# Side-chain swaps in a minibinder against a DUF177 protein

A loop tyrosine stands out in the binding site of the target, a DUF177 domain-containing protein from Campylobacterales, offering both a ring to pack against and a hydroxyl for hydrogen bonding. The site also takes in a helix bearing serines and glutamates, and a short strand.

Target sequence, possibly one domain of the protein: MKIEFRKLPTVKKDFSTSLLSVKFEGTFCKISSTLAKFETTLRGTIECACCRCSETDTLDLDETFDFLVSDRVHKNEESEDLIIELNNDIIDFDEIIQSEVASFQSEYYLCDTCKENNEDFEKEF

Starting sequence of the 90-residue minibinder: SLKERRKELFKEAEELFEKLEKSPVTKEDIDRVIELIQKFIKNFPEYRFKLELFEELLESVKNRPPFNESLARRYIKKLREFLERIKENQ

Every structure and binding outcome here is a computer prediction, with no measurement behind it. In the starting model, binder helices 3 and 4 lie against the target helix and the tyrosine, Y108, while the loop between them reaches the target strand around E85. Each mutant is compared with its parent sequence, the best design up to that point, and all swaps are in the binder.

## 1. L71D and R74L

The mutant carrying L71D and R74L ranks far lower than the starting sequence. In the parent, both helix 4 residues rest against target L82, and R74 forms a salt bridge with target E100. The mutant cannot be placed reliably on the target. Removing a positive charge and putting a carboxylate beside a leucine could each be costly, but their effects are not separated.

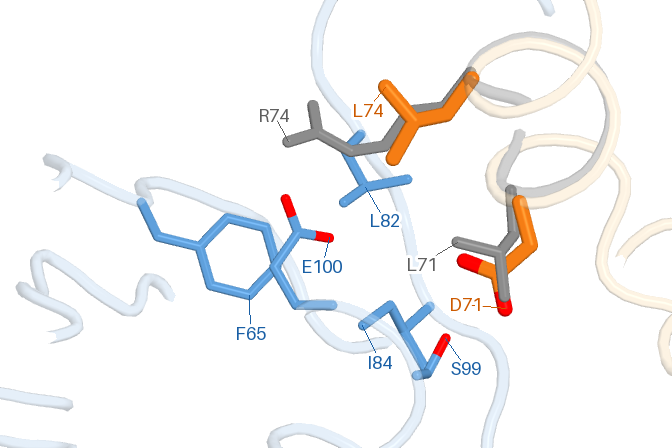
R74L and L71D laid onto the parent's pose near target F65, L82, I84, S99 and E100, with old side chains gray, new ones orange and target residues blue. In every panel, a dashed line is a polar contact in that particular model; the discussion ignores those that don't recur across predictions.

## 2. F49Q and I86V

Together, F49Q and I86V are predicted to be advantageous. On helix 3, the phenylalanine's packing against target A49 gives way to a glutamine that only grazes target A49 and S54. On helix 4, valine meets target Y108, where isoleucine has no lasting contact. Binder Y47 gains a hydrogen bond to target Y108, while binder N68 shifts its backbone hydrogen bond from target E85 to I83 and loses its packing on the strand. Closer engagement of the tyrosine may explain the gain, though neither swap can be credited alone. Both enter the parent sequence.

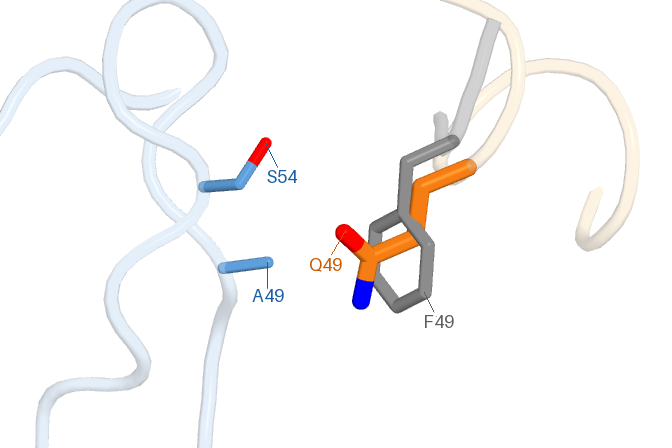
F49Q beside target A49 and S54.

## 3. E46I and N89H

With E46I and N89H, the ranking stays about the same. Binder loop position 46 exchanges a glancing contact with target C51 for packing against target R52. At the end of helix 4, histidine keeps the asparagine's hydrogen bond to target Y108 and also packs against it. The added contact brings no evident net benefit, and neither swap is kept from this mutant.

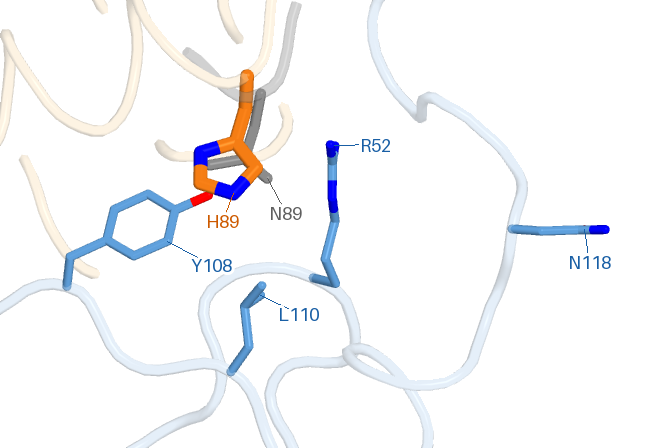
N89H with target R52, Y108, L110 and N118.

## 4. L57S

The single swap L57S is predicted to be severely damaging. The leucine on helix 3 covers A102 and S103 of the target helix, whereas serine hardly reaches A102. Binder S70 also loses its contacts with target D81 and L82. Small target side chains probably leave a space here that leucine fills and a short, polar residue cannot.

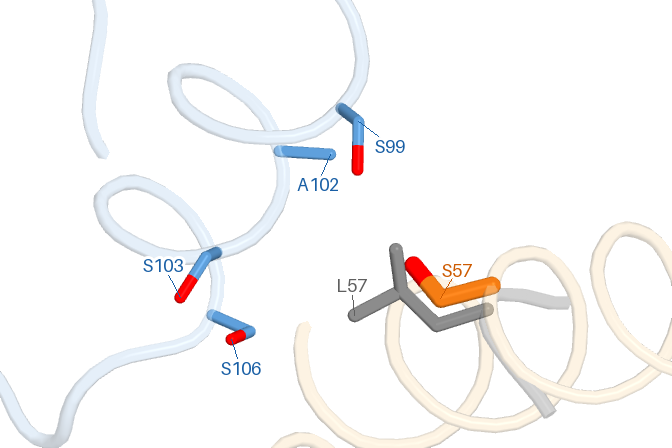
L57S facing target S99, A102, S103 and S106.

## 5. K78I and R85L

Combining K78I with R85L sends the mutant far below the parent sequence. On the parent's helix 4, K78 lies against target S103 and pairs with target E107, while R85 leans on target Y108. The mutant yields no dependable binding pose. Losing long, cationic side chains against an acidic target is a plausible cause, with the share of each swap unknown.

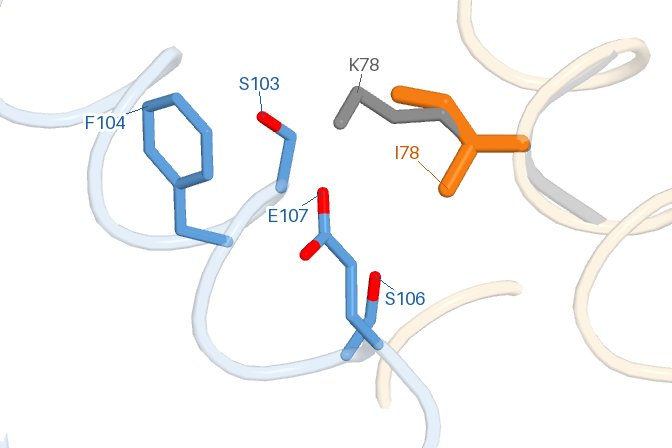
K78I laid onto the parent's pose, near target S103, F104, S106 and E107.

## 6. S70T and K78L

The pair S70T and K78L ranks far lower. Near the start of helix 4, the parent's S70 hydrogen-bonds to the backbone of target D81 and I83, but threonine merely brushes target E85. Leucine at binder position 78 still touches target S103 but cannot form the salt bridge to E107.

The binder shifts as well: its K50 and L53 leave target S106, its L57 leaves target S103, and its R64 pairs with target D92 while approaching the like charge of target K2. The lost polar contacts may help hold the binder in register.

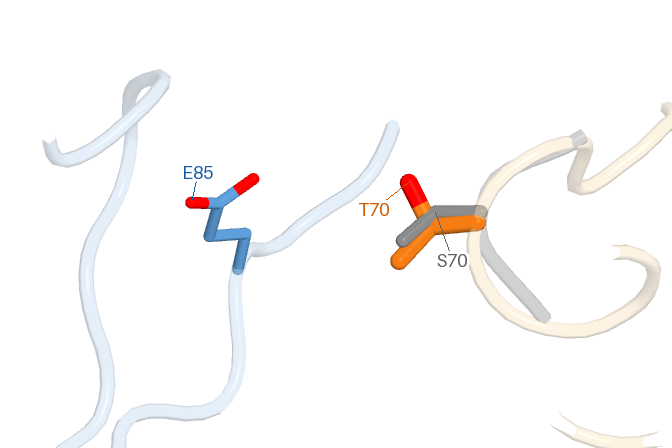
S70T near target E85, with the parent binder laid onto the mutant's pose.

## 7. R85F

On its own, R85F is predicted to be highly damaging. Phenylalanine packs against target Y108 as arginine does, and the only contact lost is between binder K50 and target A49. The contacts do not explain so large a drop. Binder position 85 may need positive charge or flexibility, neither of which a phenyl ring supplies.

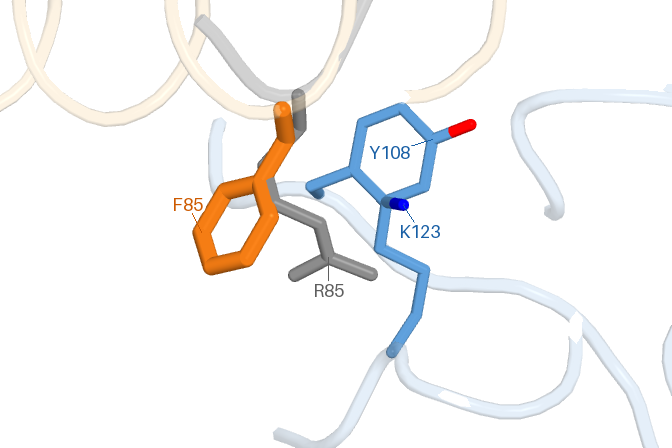
R85F with target Y108 and K123.

## 8. S70V

S70V puts the mutant far lower in the ranking. The serine's hydrogen bonds to the backbone of target D81 and I83 disappear, and valine makes only faint contact with target N76 and L82. Since no other swap is involved, the loss traces to this position, where a small, unbranched side chain with a hydroxyl appears to suit the target backbone.

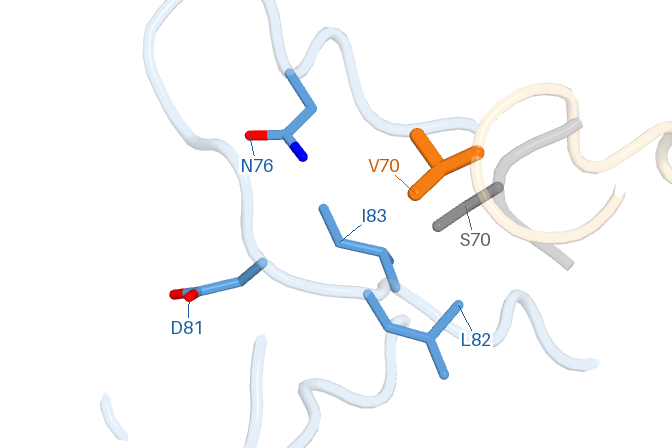
S70V among target N76, D81, L82 and I83.

## 9. R74E and R85F

A large loss is predicted for R74E with R85F. The parent's R74 lies across target F65 and L82 and pairs with target E100, and its R85 contacts target Y108. No trustworthy pose emerges for the mutant. Glutamate would be expected to repel target E100, but R85F is already very damaging alone, so the cost of the charge reversal is unknown.

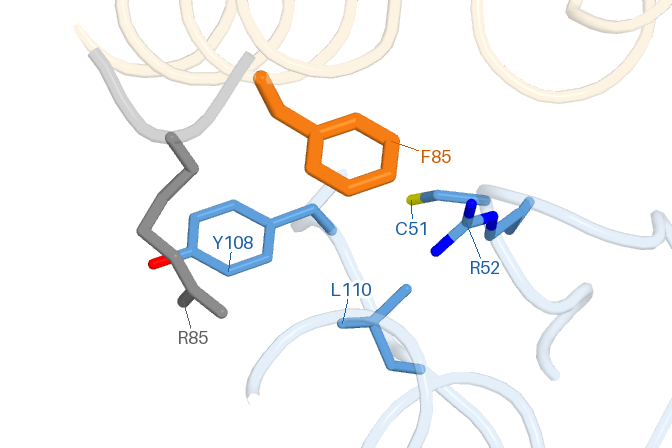
R85F with target C51, R52, Y108 and L110.

## 10. D31Q

D31Q is predicted to be tolerated, ranking about level with the parent sequence. Neither side chain at this helix 2 position makes steady contact with the target. Binder S70 loses its packing against target L82 and binder Y75 its hydrogen bond to target S99, which suggests that these particular contacts matter little. The swap is not carried forward.

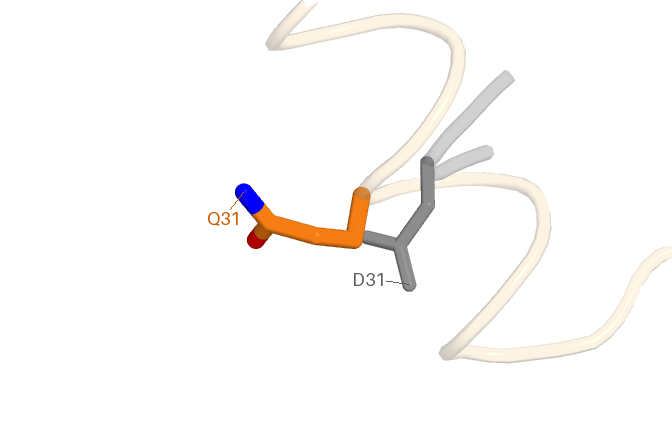
D31Q, with no target residue near enough to be drawn.

## 11. L58F, R85K and N89H

The mutant with L58F, R85K and N89H ranks higher. Position 58 on binder helix 3 has no stable target contact before or after. Lysine at 85 preserves both the positive charge and the packing against target Y108, and histidine at 89 adds packing to the hydrogen bond with that tyrosine. Binder S70 no longer rests on target L82.

N89H gives no net gain alongside E46I in mutant 3, so the source of this improvement is unresolved. All three swaps join the parent sequence.

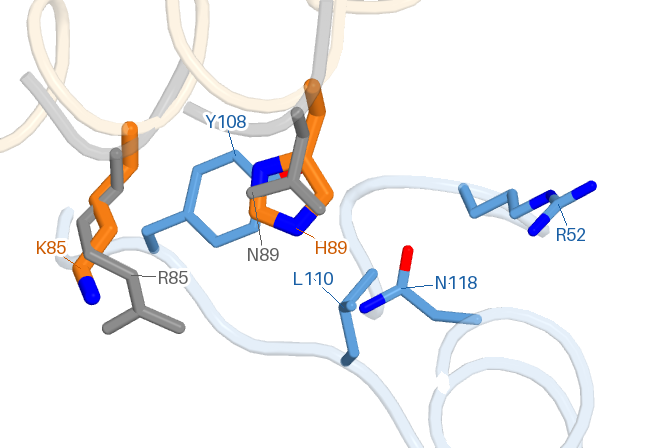
N89H and R85K near target R52, Y108, L110 and N118.

## 12. N68Y and S70L

N68Y together with S70L is predicted to be strongly damaging. In the parent, both positions hydrogen-bond to the backbone of target I83. The new loop tyrosine instead packs against target E85 and bonds to its backbone, while leucine retains only packing against target I83. The result fits a need for serine at binder position 70, although N68Y may contribute.

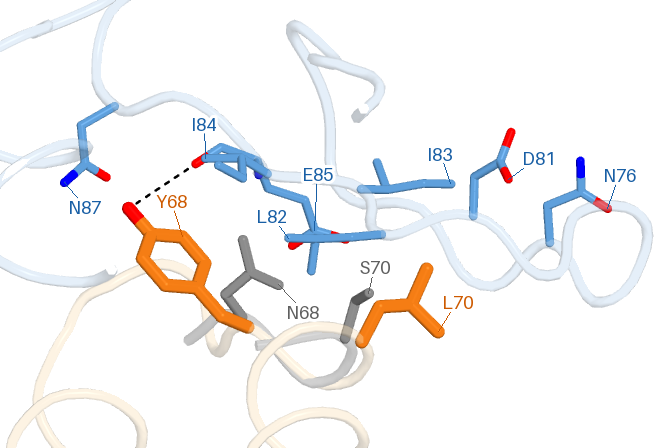
S70L and N68Y along target D81, L82, I83, I84 and E85.

## 13. P66G, R74V and H89R

Introducing P66G, R74V and H89R lowers the rank sharply. The parent's P66 sits against target E85, L86 and N87, its R74 engages target L82 and E100, and its H89 bonds to target Y108. The mutant's placement is too uncertain to read contacts from. Glycine may loosen the loop and valine cannot form a salt bridge, but no one swap can be blamed.

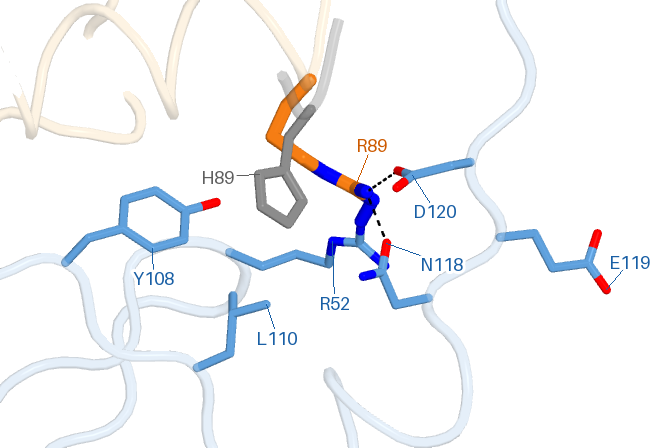
H89R with target R52, Y108, L110, N118, E119 and D120.

## 14. S60K

S60K is predicted to be advantageous and becomes part of the parent sequence. Neither serine nor lysine at this helix 3 position touches the target consistently. In the following loop, however, binder R64 gains a hydrogen bond to the backbone of target E85, and binder N68 packs against the same residue. The benefit seems indirect, perhaps arising from a small loop adjustment or from longer-range attraction to the acidic target.

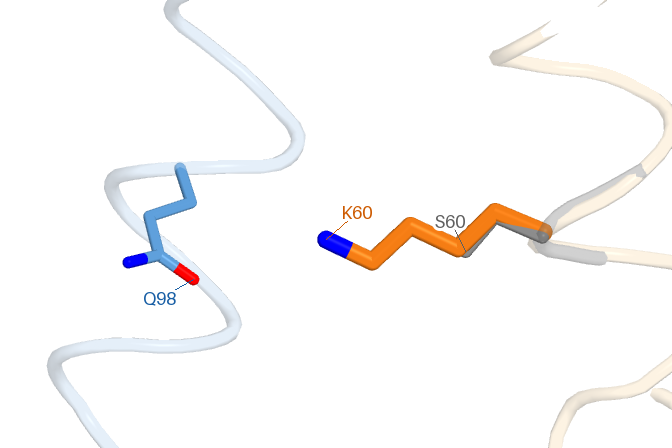
S60K near target Q98.

## 15. E15A

E15A leaves the rank essentially unchanged. This helix 1 position lacks a steady target contact with either side chain. Elsewhere, binder F82 gains packing against target C51 and binder R74 loses it against target F65. Removing a negative charge away from the interface appears to achieve little, and the parent sequence is retained.

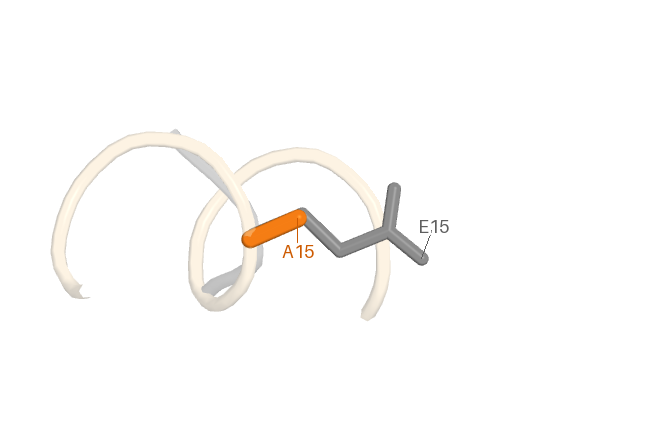
E15A, with no target residue within drawing distance.

## 16. L57F, F82L and H89V

The combination of L57F, F82L and H89V ranks far below the parent sequence. Despite its size, phenylalanine at 57 loses the leucine's contacts with target A102 and S103. On helix 4, leucine at 82 keeps target Y108 but loses E107, and valine at 89 gives up the hydrogen bonds to target Y108 and N118. Binder Y47 also stops hydrogen-bonding to target Y108, and binder R64 to target E85. Taken with L57S, this suggests that shape matters at position 57, though the weaker contacts around the tyrosine could equally be responsible.

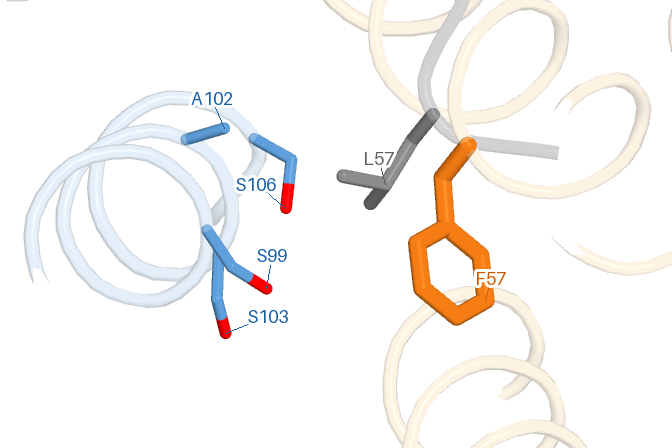
L57F facing target S99, A102, S103 and S106.

## 17. P66V, S70D and K85F

Heavy damage is predicted when P66V, S70D and K85F are combined. In the parent, these positions respectively meet target E85 to N87, the backbone of target D81 and I83, and target Y108. The mutant has no reliable pose. Aspartate probably cannot stand in for serine's hydrogen-bond-donating hydroxyl, and phenylalanine at 85 is costly in mutant 7, but the effects are confounded here.

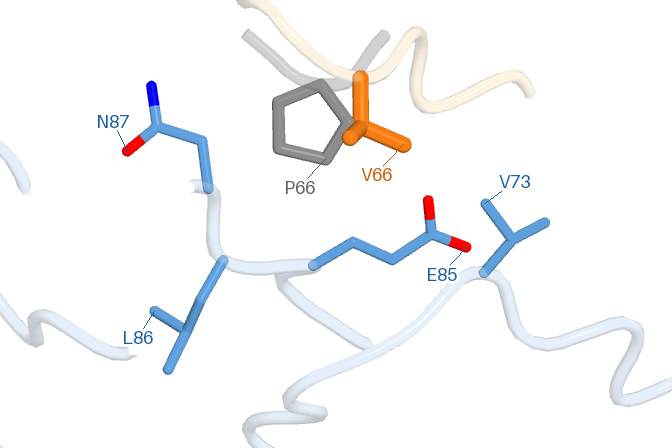
P66V beside target V73, E85, L86 and N87.

## 18. R74G, K85D and E88V

The mutant bearing R74G, K85D and E88V ranks far lower. Glycine removes the side chain that spans target F65, L82 and E100, and aspartate reverses the charge beside target Y108. Binder E88, also on helix 4, has no persistent target contact to lose. With no credible pose to inspect, the loss of basic residues remains only a likely explanation.

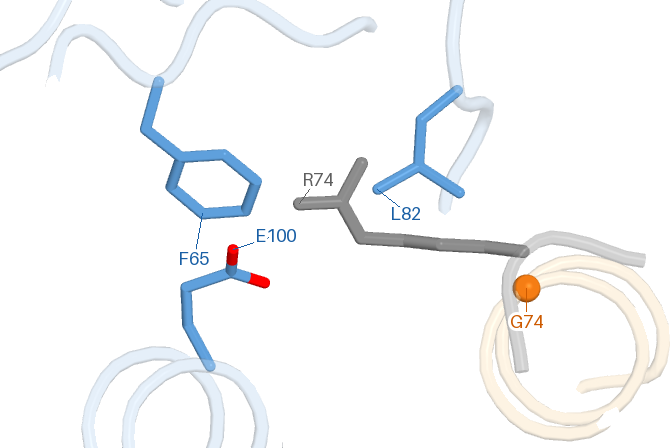
R74G with target F65, L82 and E100.

## Final design

The best design is mutant 14, which carries F49Q, L58F, S60K, R85K, I86V and N89H. It ranks far higher than the starting sequence, and its interface is predicted with confidence.

Final sequence: SLKERRKELFKEAEELFEKLEKSPVTKEDIDRVIELIQKFIKNFPEYRQKLELFEELFEKVKNRPPFNESLARRYIKKLREFLEKVKEHQ

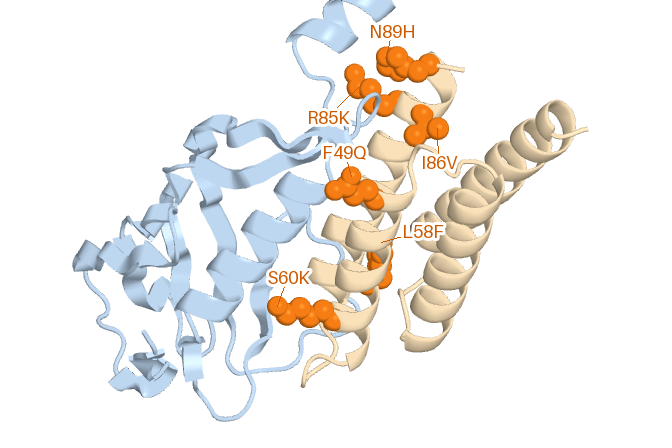
The final complex, with the target pale blue, the binder pale orange and side chains that differ from the start shown as orange spheres.

## What the target favors

The predictions favor a binder that surrounds target Y108, here with Y47, F82, K85, V86 and H89, mixing packing with hydrogen bonds. Binder position 85 does best with lysine or arginine. At the target strand, the preference is for serine at binder position 70, bonded to the backbone of target D81 and I83. On the target helix, it is for leucine at binder position 57, covering A102 and S103. Single swaps support the choices at 57, 70 and 85.

Basic side chains also appear favored at binder positions 74 and 78, opposite target E100 and E107, although that evidence comes only from combined swaps. Binder K50 hydrogen-bonds to the target backbone at A49, Q105 and E107, but is untested. Positions without direct contact can matter too, as the predicted benefit of lysine at binder position 60 shows.

The binder swaps to avoid, on these predictions, are those that shrink L57 to a small polar residue, replace S70 with a branched, bulky or acidic one, or take the positive charge from positions 74, 78 or 85.